The binder covers a patch of a bacterial endonuclease where helices and loops bring basic side chains, mostly arginines, together with exposed leucine, valine and alanine.

Target sequence: MGRSQSATDHHGGRQPNRRERMSMILERDGNDCVWCRRAFDNHLVVPTTEHLVPRIKGGPSWIENEVAACKRCNNERGHRTLGEFADECEGLARKPDVARIIQSLERLTDAIASRGGQRRARPYVATQLRRLRRR

Starting minibinder, 66 residues: GKESEEERLATTYSFIYWYELDLKEVNEMIEKLKDSKAAADIKELAARKRARKLIEKLLAKTEAKL

The predicted pose of the binder on its target:
Amino acid sequence: MGRSQSATDHHGGRQPNRRERMSMILERDGNDCVWCRRAFDNHLVVPTTEHLVPRIKGGPSWIENEVAACKRCNNERGHRTLGEFADECEGLARKPDVARIIQSLERLTDAIASRGGQRRARPYVATQLRRLRRR
Amino acid sequence: GKESEEERLATTYSFIYWYELDLKEVNEMIEKLKDSKAAADIKELAARKRARKLIEKLLAKTEAKL
């Protein structure tokens, strides 16, 4: 289906606002928290933007660096690496969607290769992919 | 301000609700597995009991913020 690749892949048109960006993430990834897998109901379980590479670690403000997580899981993770937090989630009897995280990191890797730069984020992504793939 | 404190309490109460739901689900799984002699179930039961203990600590820590 070529439709989804057209304007957004070429960065054309108006930039999405925060609400539109979250809708794009949920359409891409599904309507549940990546960590605890609780479905978003927009009352108690509302989506927040979860950065794969945290901003303090040089994570870019790109949709490829973003997934949806509930407020609780986003708060619990803090600045933990993806692998560390996946382990903690499993210790809490949760089933984090590691496959989704790997896929998102692969998309982020491709975006970095295409757009260049990101000196701090590049090694973070590579390290987390290696760790997550060995699980 | 007052609105900020109310927002903080609402967030805290929602996290308490989520942890209590986690405990309900873990306790249901523990009950389901408690008498199984299958090796995989014995291993899962032990993991669920460890998870319960961790969730109870998180709940207590969250309740302390009230």
């Amino acid at each position: 289906m070529g439709r989804s690749q057209s304007a957004t892949d070429h960065h054309g048109g108006r930039q999405p606002n925060r609400r539109e960006r979250m809708s794009m993430i949920l359409e891409r990834d599904g309507n549940d928290c990546v960590w605890c897998r609780r479905a978003f109901d927009n009352h108690l379980v509302v989506p927040t933007t979860e950065h794969l590479v945290p901003r303090i670690k040089g994570g870019p403000s790109w949709i490829e660096n973003e997934v949806a997580a509930c407020k609780r899981c986003n708060n619990e993770r803090g600045h933990r690496t993806l692998g560390e937090f996946a382990d903690e989630c499993e210790g809490l009897a949760r089933k984090p969607d590691v496959a989704r995280i790997i896929q998102s990191l692969e998309r982020l890797t491709d975006a970095i290769a295409s757009r260049g730069g990101q000196r701090r984020a590049r090694p973070y992504v590579a390290t987390q992919l290696r760790r997550l793939r060995r699980r | 301000g007052k609105e900020s404190e109310e927002e903080r309490l609402a967030t805290t109460y929602s996290f308490i609700y989520w942890y209590e739901l986690d405990l309900k689900e873990v306790n249901e799984m523990i009950e389901k597995l408690k008498d199984s002699k299958a090796a995989a179930d014995i291993k899962e039961l032990a993991a669920r009991k460890r998870a319960r203990k961790l969730i109870e600590k998180l709940l207590a820590k969250t309740e302390a913020k009230l």

At the outset, the binder's first helix lies across target R38, L44, K71 and R72, while its second helix rests on target L92 and A93. All structures and effects described here come from computational prediction, and none has been measured. Each round starts from the best design so far and is compared with it.

What does F15H, in the binder's first helix, do?

Prediction: The design ranks far worse. F15 lies against target K71, R72 and N75, and with histidine there the binder cannot be placed reliably. The phenyl ring probably covers the hydrocarbon portions of those side chains in a way the smaller, more polar ring cannot. F15 stays.

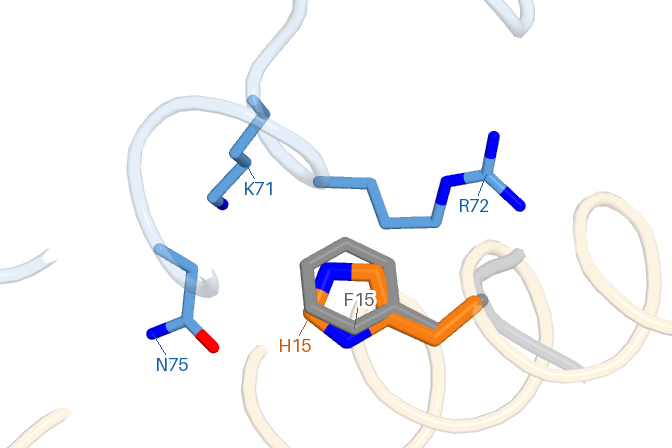
F15H is laid onto the earlier pose, with the old side chain in gray, the new one in orange, and target K71, R72 and N75 in blue. In every panel, a dashed line is a polar contact in that particular model; the text goes by what most predictions agree on, which may be fewer bonds.

How does E25A, further along that helix, fare?

Prediction: The predicted effect is strongly negative. Binder E25 forms a salt bridge with target R38, and the alanine variant has no dependable binding arrangement. Alanine has neither the charge nor the reach for that pairing, which suggests the bridge helps anchor the helix. E25 is retained.

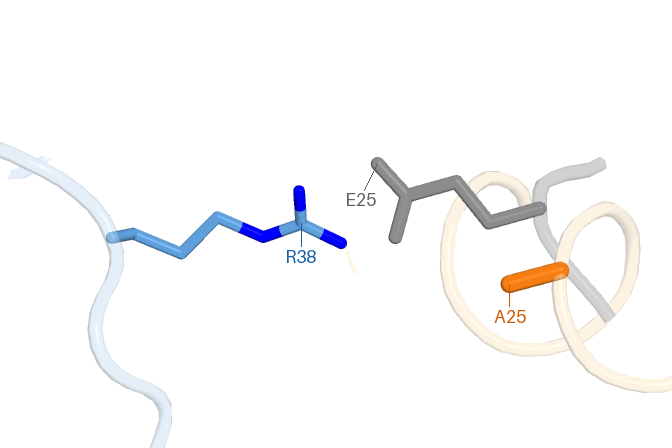
E25A is shown with target R38.

What follows from lengthening a first-helix acid with D22E?

Prediction: Predicted affinity is higher, and D22E is carried forward. The aspartate pairs with target R38, R72 and R94, whereas the glutamate pairs only with R72 and R94. Nearby, binder W18 gains contact with R38 as L21 loses it, and T11 and W18 stop nestling against target K71. The extra methylene may allow better geometry for the remaining salt bridges.

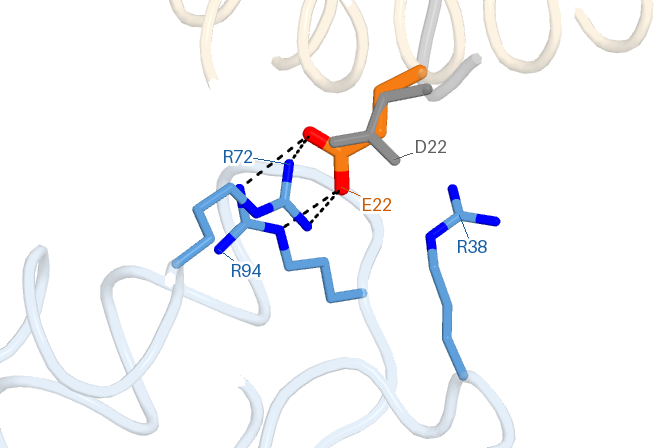
D22E appears among target R38, R72 and R94.

What happens with V26L+L54K, one substitution in each helix?

Prediction: The pair ranks better and becomes the best design so far. Binder position 26 only grazes target A93, before and after. L54 touches target G91 and L92, while K54 keeps just L92, plausibly through its hydrocarbon stem. Binder T11 settles back against K71, I55 meets L92, and R48 loses its packing with A93. Neither substitution is tested alone, so neither can take the credit.

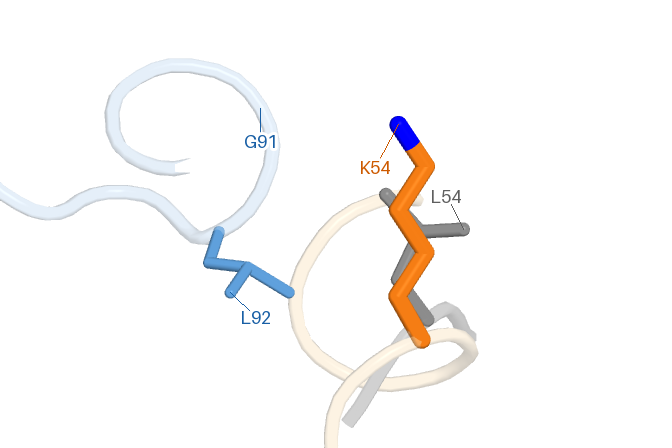
L54K is shown beside target G91 and L92.

How does W18Q, in the middle of the first helix's binding face, compare?

Prediction: This variant is expected to be a stronger binder, and Q18 is kept. Tryptophan spans target R38, L44, V45 and R72. Glutamine retains V45 and R72, and binder S14 gains a hydrogen bond to the backbone of target L44. A slimmer, flexible side chain may let the helix seat itself better than the rigid indole does, even though it touches less of the target.

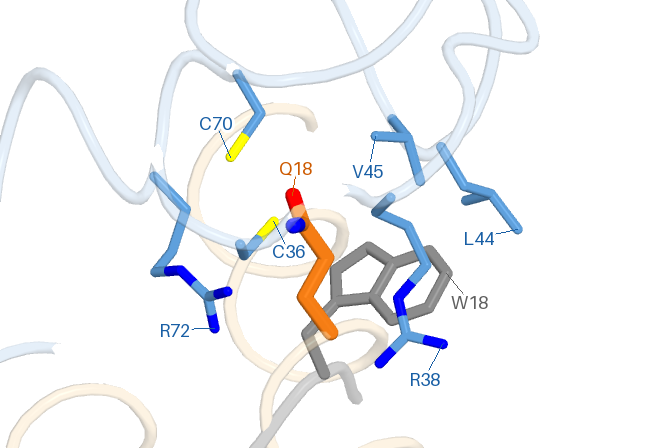
W18Q is surrounded by target C36, R38, L44, V45, C70 and R72.

What does adding a charge to the second helix with A40K do?

Prediction: The substitution is predicted to be neutral and is not adopted. Neither residue makes lasting contact with the target, so the new charge has no evident partner. Binder T11 loses its hydrogen bond and packing with target K71, at no apparent cost.

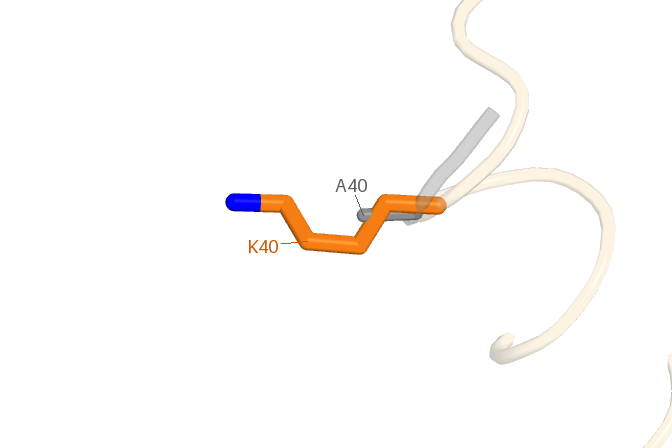
A40K is shown with no target residue near enough to draw.

How does the design respond to Y17M in the first helix?

Prediction: It ranks about the same, so Y17 remains. Both side chains lean on target L44, suggesting that either an aromatic ring or a flexible nonpolar chain can cover this leucine. Binder Q18 trades its contact with V45 for packing and a backbone hydrogen bond at L44.

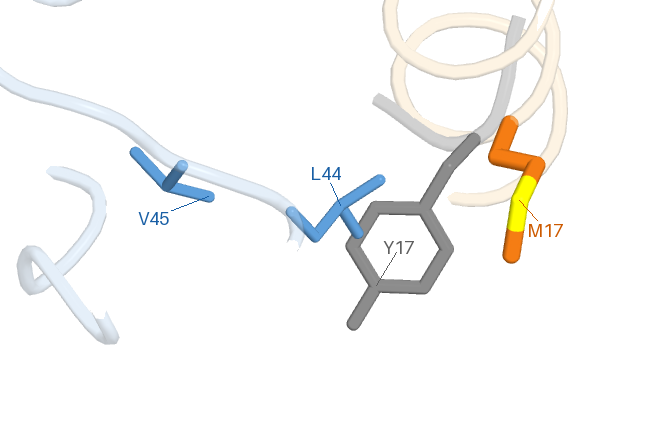
Y17M appears next to target L44 and V45.

What comes of placing a ring on the second helix with I55F?

Prediction: Predicted affinity is lower, and I55 stays. Isoleucine sits against target L92. Phenylalanine reaches both L92 and R94, but binder L58 loses its hold on L92. The larger ring may crowd its neighbor out, so extending one side chain's reach can come at another's expense.

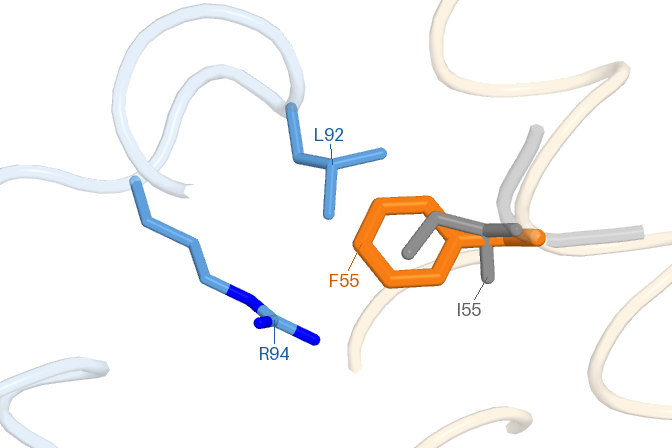
I55F is drawn with target L92 and R94.

What is the effect of T11Q, early in the first helix?

Prediction: Predicted affinity is essentially unchanged, and T11 is retained. Threonine rests against target K71 and hydrogen-bonds to it, whereas glutamine only brushes it. As in the A40K round, this interaction seems to contribute little.

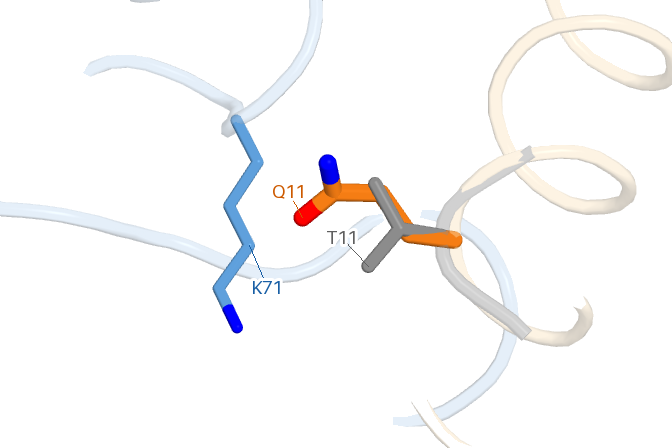
T11Q is shown near target K71.

How does E22W, an exchange of acid for aromatic, turn out?

Prediction: It is predicted to be highly deleterious. Binder E22 forms salt bridges with target R72 and R94, and with tryptophan no trustworthy complex emerges. Lost charge and added bulk could both matter in this arginine-rich spot. E22 stays.

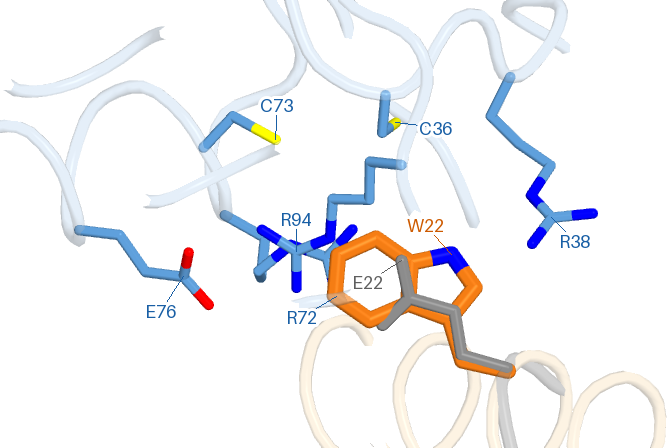
E22W is laid onto the earlier pose, among target C36, R38, R72, C73, E76 and R94.

What happens when Q18I+E22Y changes adjacent turns of the first helix?

Prediction: The design ranks far worse and is set aside. Binder Q18 normally meets target V45 and R72, while E22 pairs with R72 and R94. The variant docks differently, with I18 against target P16 and Y22 against R115. Removing the acid may release the helix from its original site, although the effects of the two substitutions cannot be separated.

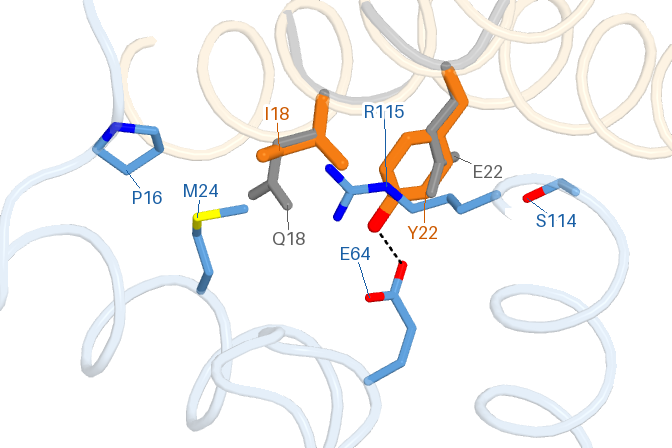
Q18I+E22Y is shown with the old binder laid onto the new pose, near target P16, M24, E64, S114 and R115.

And what of Q18D+E22R at the same positions?

Prediction: A much weaker binder is expected, so Q18 and E22 remain. Their contacts with target V45, R72 and R94 give way to an uncertain placement. Arginine at binder position 22 would probably repel the target's arginines, and an acid at 18 evidently does not rescue the design. The aspartate could also carry a penalty of its own.

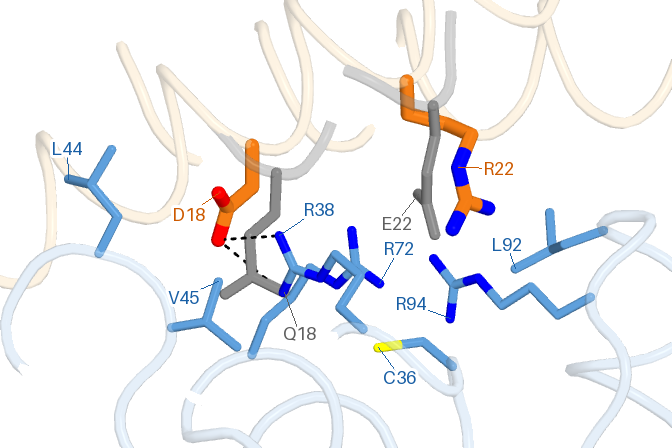
Q18D+E22R appears with target C36, R38, L44, V45, R72, L92 and R94.

What does Q18M do by itself?

Prediction: The predicted effect is negligible, and Q18 is kept. Methionine preserves the contacts with target V45 and R72 and adds R38 and C70, while binder T11 disengages from K71. Since glutamine and methionine rank alike and glutamine outranks tryptophan, a flexible, unbranched shape may matter more here than polarity.

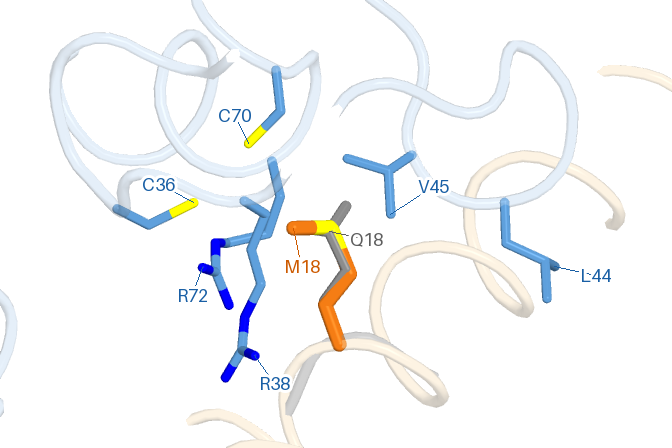
Q18M is shown among target C36, R38, L44, V45, C70 and R72.

How does L26R, late in the first helix, compare?

Prediction: The ranking hardly moves, and L26 stays. Leucine only skims target A93. Arginine lies against it and hydrogen-bonds to the backbone of L92 and A93, but also brings its positive charge close to target R94, and binder I55 loses contact with L92. These gains and costs may cancel.

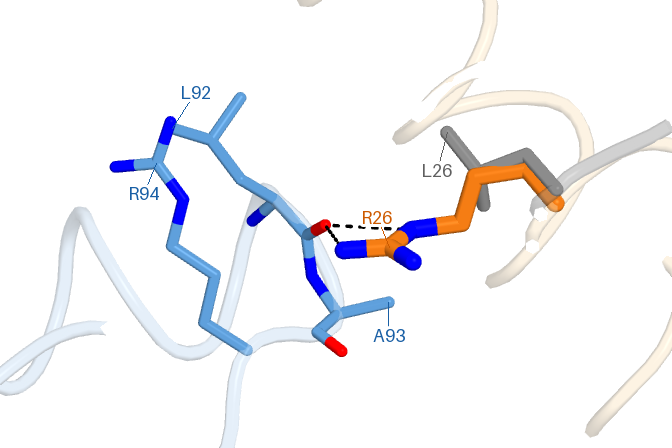
L26R is drawn beside target L92, A93 and R94.

What results from removing first-helix hydroxyl groups with T12V+S14A?

Prediction: Together they are predicted to be neutral, and neither is carried forward. Binder position 12 has no persistent target contact in either form. At 14, serine's hydrogen bond to the backbone of target L44 is replaced by alanine's nonpolar contact with the same residue, possibly an even trade.

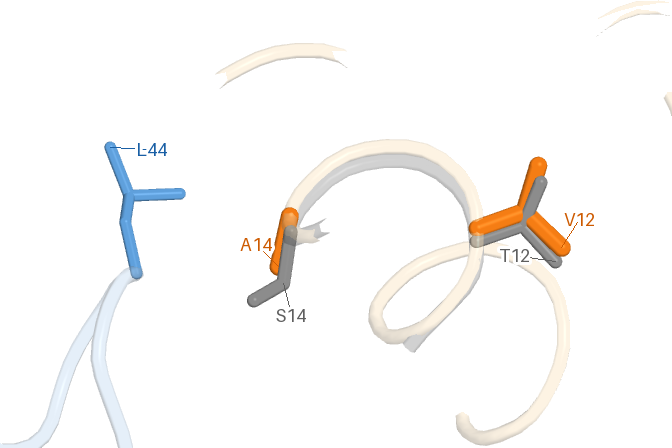
T12V+S14A is shown with target L44.

What does E3D, in the loop at the binder's N terminus, change?

Prediction: Modelled affinity is about the same, so E3 remains. Neither acid engages the target consistently, and shortening the side chain while keeping its charge presumably leaves the interface undisturbed.

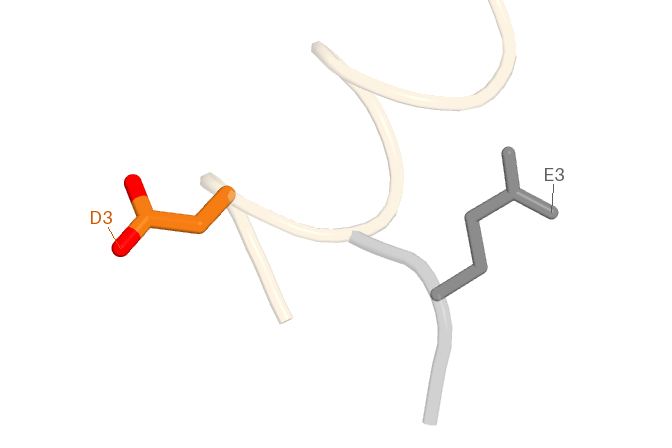
E3D is shown with the old binder laid onto the new pose and no target residue close enough to draw.

How does an aliphatic side chain, introduced by E22L, fare?

Prediction: The predicted effect is large and negative, and E22 is retained. Leucine cannot reproduce glutamate's salt bridges with target R72 and R94, and the binder's position becomes unclear. Because leucine is much closer to glutamate in size than tryptophan is, lost charge is a likelier common explanation than bulk.

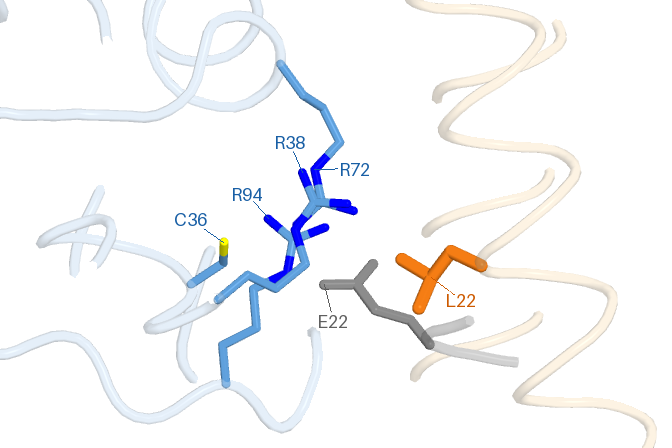
E22L appears with target C36, R38, R72 and R94.

The best design overall carries D22E+V26L+L54K+W18Q. It ranks far better than the starting design, and its interface is predicted with confidence.

Final sequence: GKESEEERLATTYSFIYQYELELKELNEMIEKLKDSKAAADIKELAARKRARKKIEKLLAKTEAKL

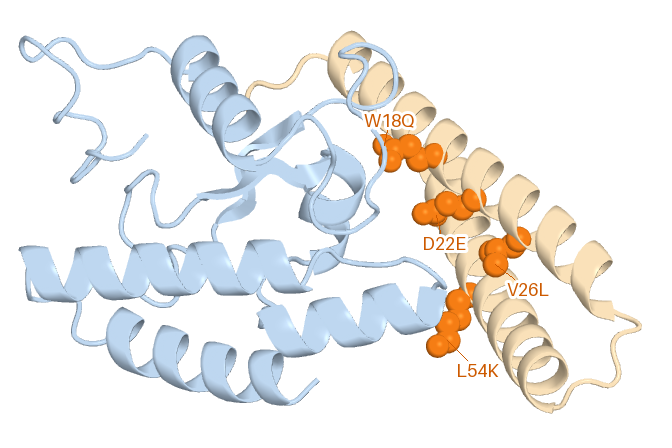
The final complex has the target in pale blue, the binder in pale orange, and the side chains that differ from the start as orange spheres.

Against this target, the predictions favor a first helix that presents acids to the arginines: glutamate at binder position 22 for target R72 and R94, and glutamate at 25 for R38. They also favor phenylalanine at 15, over target K71, R72 and N75, and a flexible glutamine or methionine at 18, against V45 and R72. On the second helix, A51, K54, I55 and L58 gather around target L92, with K54 supported only in combination with L26. Binder Y19 hydrogen-bonds to target E76 and L21 touches R38, though neither is tested.

Binder positions 3, 11, 12, 14, 17, 26 and 40 appear tolerant of the substitutions tried. The predictions argue against nonpolar or positive residues at 22, alanine at 25, histidine at 15, and bulky rings at 18 or 55. On this surface, they favor matched charge and a comfortable fit over simply touching more of the target.